# Fitting a nanobody to the loops of a Reinekea cytochrome

A protein surface made largely of loops poses a mixed chemical problem. Greasy side chains lie beside charged ones and exposed backbone, and a binder must cover the first without stranding polar groups away from water. Here the target was a c-type cytochrome from Reinekea sp., possibly a single domain of it, and the binder was a 118-residue nanobody.

Target: MKFLKFCSVLLTLSWLSLANGAMADNNGEVLYNQYCSVCHGVIGQGDDRWPGLNDTGDMTAPPHNEKGHTWRHSSDDLVKMTLMGYRDPYNATEILTMPAYEGLLTEHQVLSIIEHIKSWWTPDQIENQRKLNQ

Starting nanobody: QVQLQESGGGLVQAGGSLRLSCAGSGRSFSEFVLAWFRQAPGKEREFVSSINWNLGETVYRDSVKGRFTIARDNAANAVYLQMNSLKPEDTAVYYCAALDFEIIRMYWGQGTQVTVSS

This is the structural model for those sequences.
């Protein structure tokens, strides 16, 4: 029950070798479905309540598809937010609203996830994000 | 620029009712989520209820469901919190908040005190 509140699926410590996790998968769609889809939806549609707050007052997971605002961030910012996690600035608790993936995903793997997310964007949104990366 | 002004707080006996109001100015709330938060002395601020202005969808913390009702008034550019069956644990400063989900910015009112005596 409490795991749904954190919107994350962590790999168990049963990985005795970090090399297994780091070398296994660079497929952005697979990584997205493994780490992101439980909160952001399999097709990037976000939480059903978005735009809105959940019952603890945290912002619900936004869409990553064309209906959201993910394309308004540079790839560097998206990597940073994914690896470091995100805590809503109005939330008084110390709990991250988006968990940190540092140590579970590499920067290259996060970039692969972003490429999968971009498959949902309109051409204008892709161009907008391309300009932000310059 | 969004400015929020709360009113309607006060002292009430347990079991009683109060209606809080939050008047907004500066911008239309059409793309905002309006919310009530509260903070009791020595405790963290906690969520009470929210409403998506355009969609009308509401959310409540579990402890207030069935007792509190959030509602909007588009003509008055205001949101209300009807609080019924009040309990001493509802004693807090109540804050109105507006979340601009386009830029992810929260605007806060100054708060209004609600005190529920046993």
């Amino acid at each position: 029950m409490k795991f749904l509140k954190f919107c994350s699926v962590l790999l168990t410590l049963s990985w005795l070798s970090l090399a297994n996790g780091a070398m296994a998968d660079n497929n952005g769609e697979v990584l997205y479905n493994q780490y992101c889809s439980v909160c952001h939806g399999v097709i990037g549609q976000g939480d059903d309540r978005w735009p809105g707050l959940n019952d603890t007052g945290d912002m619900t997971a936004p869409p990553h598809n064309e209906k959201g605002h993910t394309w308004r961030h540079s790839s560097d910012d998206l990597v940073k937010m994914t690896l470091m996690g995100y805590r809503d600035p109005y939330n008084a608790t110390e709990i991250l609203t988006m968990p940190a993936y540092e140590g579970l995903l590499t920067e290259h793997q996060v970039l692969s996830i972003i490429e999968h997310i971009k498959s949902w964007w309109t051409p204008d949104q892709i161009e907008n994000q391309r300009k932000l990366n310059q | 620029q969004v400015q929020l002004q709360e009113s309607g707080g006060g002292l009430v006996q347990a079991g009683g009712s109060l209606r809080l109001s939050c008047a907004g100015s500066g911008r239309s709330f059409s793309e905002f989520v309006l919310a009530w938060f509260r903070q009791a002395p020595g405790k963290e601020r906690e969520f009470v209820s929210s409403i998506n202005w355009n969609l009308g969808e509401t959310v409540y913390r579990d402890s207030v469901k069935g007792r509190f009702t959030i509602a909007r008034d588009n003509a008055a550019n205001a949101v209300y919190l009807q609080m019924n069956s009040l309990k001493p644990e509802d004693t807090a400063v109540y804050y109105c908040a507006a979340l601009d989900f386009e830029i992810i910015r929260m605007y806060w009112g100054q708060g209004t005190q609600v005190t529920v005596s046993s």

All structures and outcomes here came from a structure prediction model, and real binding may differ. Numbering is sequential along each chain and follows no antibody scheme. Substitutions are always in the nanobody, and each design was compared with the parent sequence, the best one up to that point.

Initially, the nanobody's V33, F47, N52 and F101 met the target loop running from P51 to G57. In CDR3, E102 reached target H69 and R72, I104 lay against target M59, and M106 joined framework W108 at target Y90.

## W53P, E102D and I104P

Together, W53P, E102D and I104P were expected to make little difference. The new CDR2 proline found target P51, and P104 added target Y86 to its contact with M59. However, the shorter D102 lost the hydrogen bond to target H69 and the salt bridge to R72. Gains and losses may have cancelled, and the parent sequence stayed.

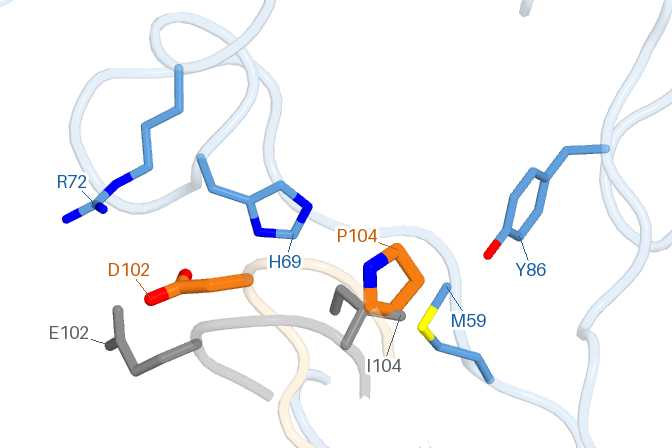
E102D and I104P near target M59, H69, R72 and Y86, with old side chains gray, new ones orange and target residues blue. Only one of the repeated predictions is pictured each time, with dashes for its possible hydrogen bonds; a bond that most other predictions lack is treated as absent in the text.

## N52M and M106K

The pairing of N52M with M106K was expected to hurt badly. The model could not place this nanobody reliably, so only the old contacts offered clues. Methionine could not replace the N52 side chain's hydrogen bond to the backbone of target P51, and lysine put a charge where M106 had rested on target Y90. Either could have been responsible.

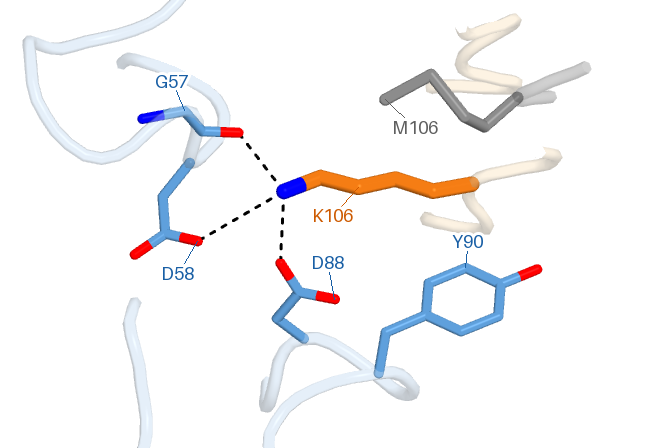
M106K with target G57, D58, D88 and Y90.

## V59I, L99R and F101Y

A large setback was also predicted for V59I, L99R and F101Y, with no dependable complex to inspect. Binder V59 had touched target D55, and F101 had touched target P51. L99 had only grazed target L53 and Y90, but a long, charged arginine may have been awkward near those hydrophobic groups.

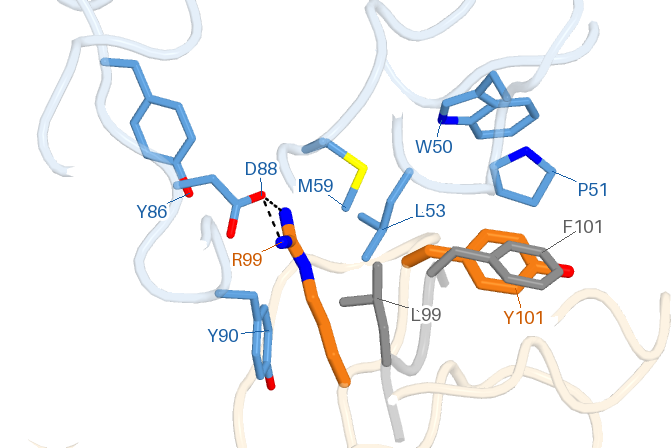
F101Y and L99R amid target W50, P51, L53, M59, Y86, D88 and Y90.

## L99V, I104P and M106Y

L99V, I104P and M106Y, all in CDR3, were expected to help, and this design became the parent sequence. Though smaller than leucine, V99 made firmer contact, meeting target L53 and M59. P104 again spanned target M59 and Y86. Y106 lay against target M59 and Y90 and hydrogen-bonded to the backbone of G57.

Binder F37, S50 and F101 gained contacts too, suggesting a closer overall fit. Tyrosine's ring and hydroxyl plausibly suited this mix of greasy surface and exposed backbone, but the credit belonged to all three substitutions.

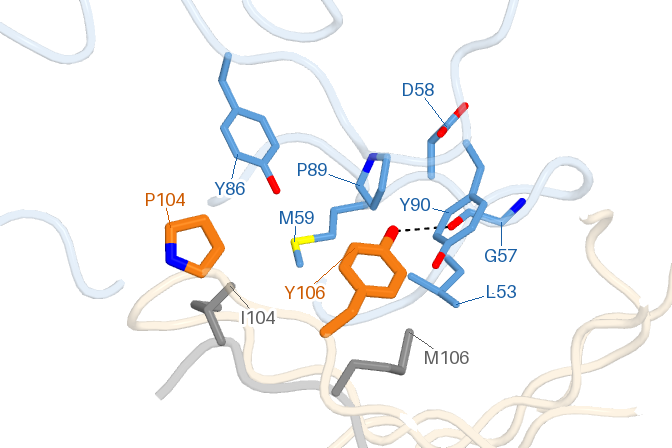
M106Y and I104P beside target L53, G57, D58, M59, Y86, P89 and Y90.

## N52S and W53P

In CDR2, N52S and W53P were predicted to help and were carried forward. Serine gave up the hydrogen bond to the backbone of target P51. In exchange, binder P53 settled against that proline, where tryptophan had made no lasting contact, and binder V33 reached it as well. Smaller side chains may have let the two loops nest together.

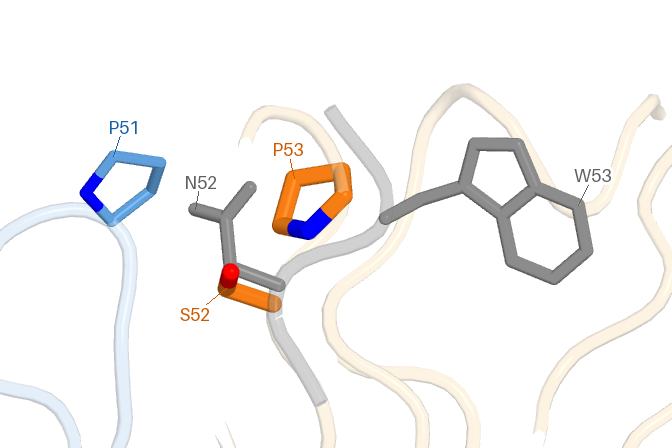
N52S and W53P next to target P51.

## S52L and E102R

Combining S52L with E102R was expected to hurt severely. E102 had formed a salt bridge with target R72 and touched H69, while its backbone bonded to H73. Arginine made only a backbone hydrogen bond to R72, and probably suffered from facing another positive charge. Leucine merely brushed target P51 and G52, while binder V33 and P53 lost hold of P51.

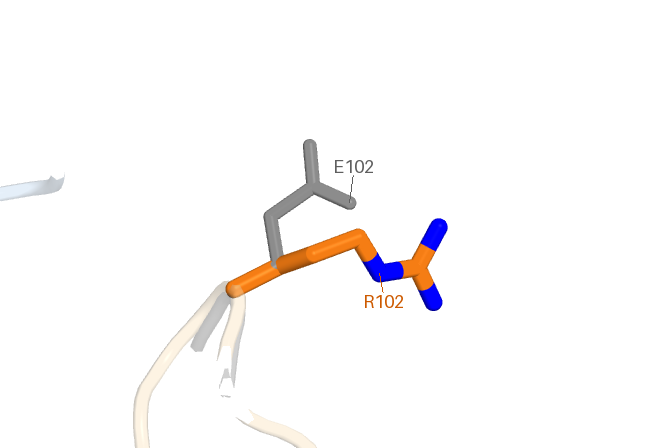
E102R, with the old binder laid onto the new pose and no target residue close enough to draw.

## E102D and Y106P

E102D and Y106P were expected to hurt. Aspartate kept the salt bridge to target R72 but not the contacts with H69 and H73. P106 touched target P89 and Y90, yet lost tyrosine's hydrogen bonds to the backbone of target G57 and M59. Binder V99 also slipped off M59, so the center of the interface appeared to loosen.

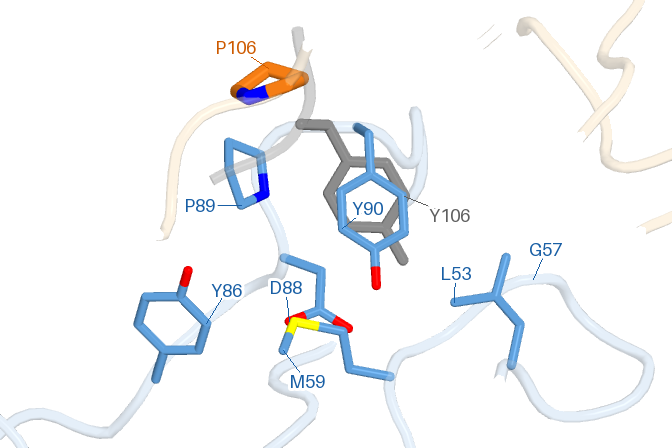
Y106P among target L53, G57, M59, Y86, D88, P89 and Y90.

## V33F, V59Q and P104E

The model expected V33F, V59Q and P104E to hurt as well. The larger F33 traded target L53 for G52, and Q59 left target D55 to bond with the backbone of L53. E104 exchanged target Y86 for H69, placing a charge beside M59. Binder F47, S50 and P53 each lost a contact, which the new hydrogen bond apparently did not repay.

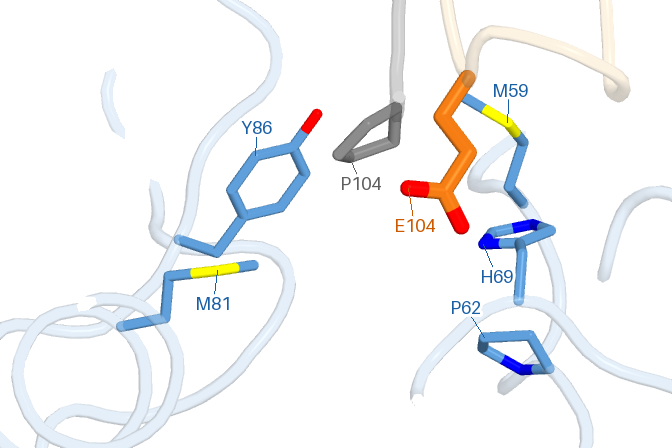
P104E with target M59, P62, H69, M81 and Y86.

## F101I and Y106F

With F101I and Y106F, the design was expected to suffer. F101 had stretched across target W50, P51, G52, L53, M59 and T60, whereas isoleucine reached only W50 and P51. F106 still lay against target M59 and Y90 but had no hydroxyl to bond with the backbone. Both residues stayed hydrophobic, suggesting that greasiness alone was not enough.

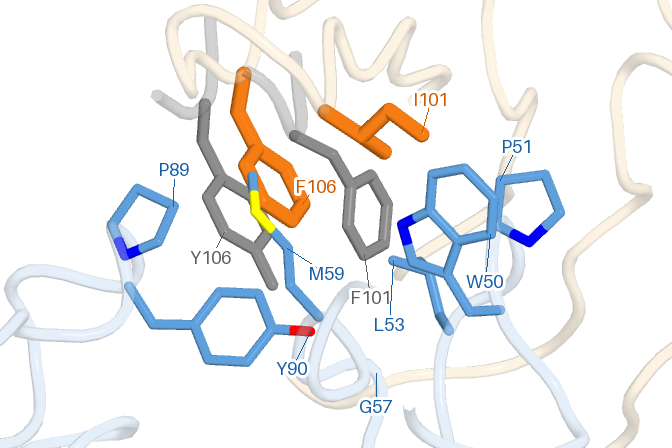
Y106F and F101I against target W50, P51, L53, G57, M59, P89 and Y90.

## S50R and R105Y

S50R and R105Y were predicted to hurt greatly, and the model found no convincing arrangement for the complex. Binder S50 had sat against target L53, where arginine's bulk and charge may have been hard to accommodate. R105 had only skimmed target M59 and Y86, so its contacts revealed little.

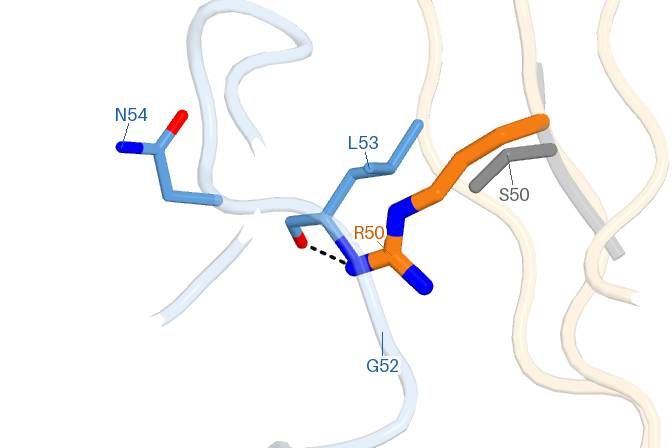
S50R near target G52, L53 and N54.

## V33S, F101S and Y106N

Heavy damage was expected from V33S, F101S and Y106N, which also left the binding mode unresolved. The original side chains had covered target P51, L53, M59 and Y90 between them. Their small, polar replacements probably removed too much of the surface that shielded those residues from water.

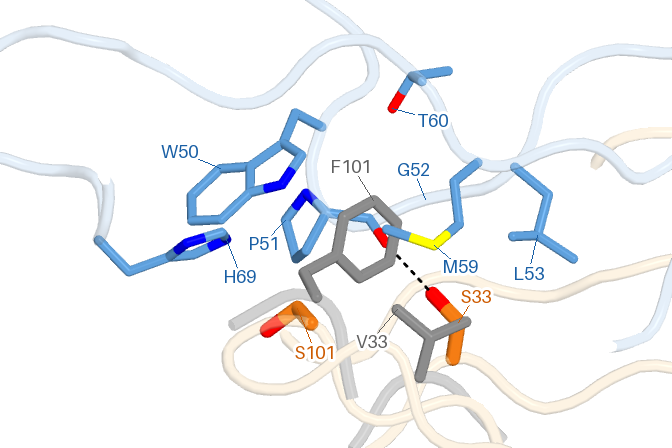
F101S and V33S with target W50, P51, G52, L53, M59, T60 and H69.

## F101N, P104K and Y106F

F101N, P104K and Y106F were likewise expected to hurt a great deal. N101 hydrogen-bonded to the backbone of target P51 but abandoned the rest of the phenylalanine's broad footprint. K104 retained target M59 and Y86, though with a flexible, charged chain in place of a rigid ring. F106 again lacked tyrosine's hydrogen bonds.

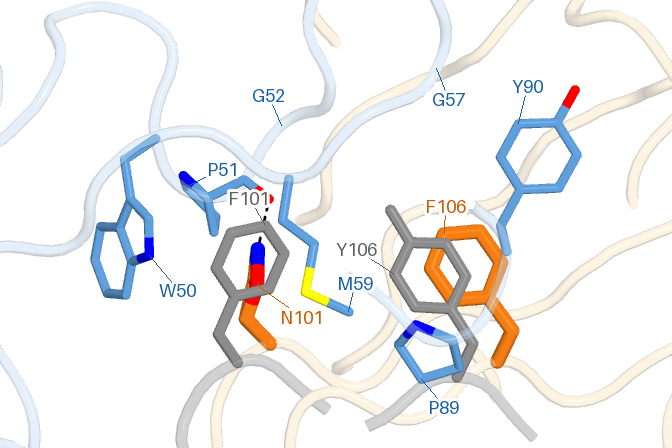
Y106F and F101N alongside target W50, P51, G52, G57, M59, P89 and Y90.

## F32L, L55G and E102D

The combination of F32L, L55G and E102D was expected to help, and it became the new parent sequence. D102 kept the salt bridge to target R72 and the backbone bond to H73, and added a hydrogen bond to H69. Binder positions 32 and 55 had no steady contact before or after, so the interface did not explain any part they played. E102D had also appeared in a neutral design and an unfavorable one, so its value may have depended on its surroundings.

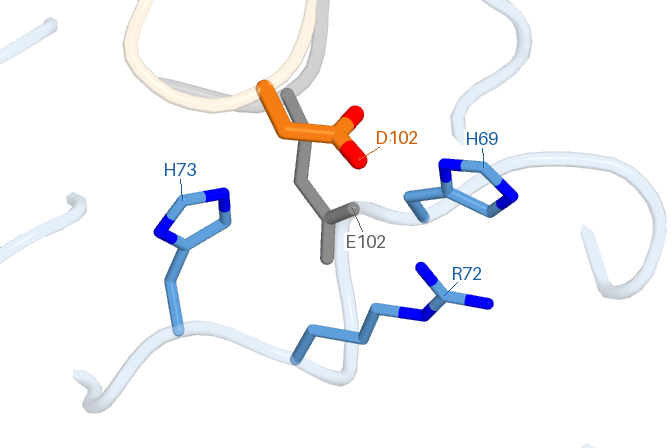
E102D facing target H69, R72 and H73.

## S50I, P53H and D102E

S50I, P53H and D102E were expected to hurt sharply, and no trustworthy complex emerged. Glutamate had served at 102 in earlier parent sequences, reaching target R72, so suspicion fell more on CDR2. Isoleucine may have crowded target L53, and histidine may have spoiled the proline's fit against target P51.

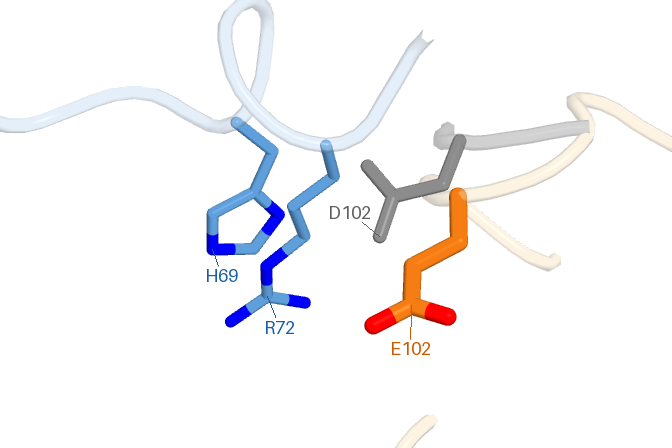
D102E near target H69 and R72, with the variant laid onto the earlier design's pose.

## V33I, S50Y and F101Y

Enlarging three side chains through V33I, S50Y and F101Y was predicted to hurt. Binder Y50 hydrogen-bonded to the backbone of target L53, and Y101 bonded to target G52 and T60 while losing L53. However, binder I33 and P53 no longer touched target P51, and binder F47 and V59 let go of target D55. The added bulk may have displaced the loop, costing more than the hydrogen bonds returned.

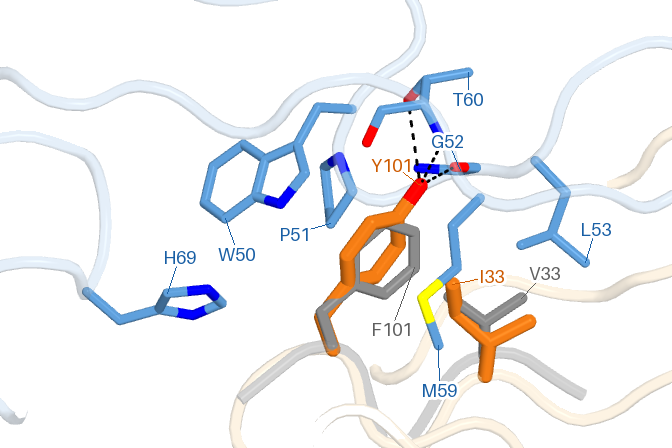
F101Y and V33I with target W50, P51, G52, L53, M59, T60 and H69.

## The resulting nanobody

The best design carried F32L, N52S, W53P, L55G, L99V, E102D, I104P and M106Y. It was predicted to be far better than the start, although the model was only moderately confident of its interface.

Final nanobody: QVQLQESGGGLVQAGGSLRLSCAGSGRSFSELVLAWFRQAPGKEREFVSSISPNGGETVYRDSVKGRFTIARDNAANAVYLQMNSLKPEDTAVYYCAAVDFDIPRYYWGQGTQVTVSS

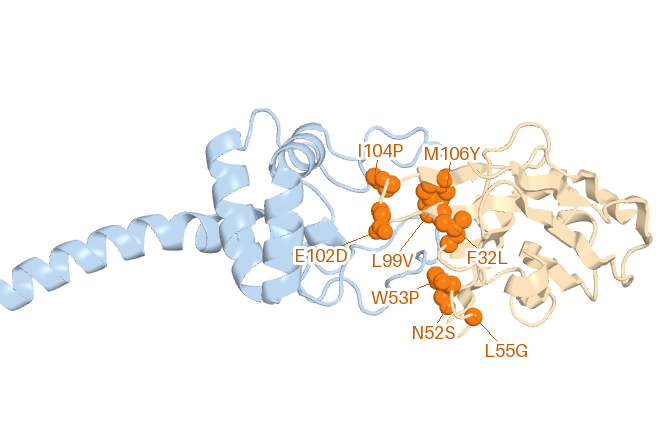
The final complex, with the target pale blue, the binder pale orange and side chains that differ from the start as orange spheres.

## What this target wants

Substitutions always came in groups, so preferences at single positions are inferences. The predictions favor a hydrophobic center over target P51, L53 and M59, with a broad phenylalanine at binder position 101 and compact valines at 33 and 99. They favor proline at 104 against target M59 and Y86, and tyrosine at 106, whose hydroxyl can reach the target backbone. Position 102 suits an acid facing target R72 and H69, with aspartate in the best design.

In CDR2, the predictions favor small serines at 50 and 52 and proline at 53. Binder F37, F47, V59 and W108 complete the rim along target D55 to G57 and Y90. The changes to avoid are extra bulk at 33, 50 or 52, a positive charge at 102, charged or small polar residues in the hydrophobic center, and new hydrogen bonds gained at the cost of close packing.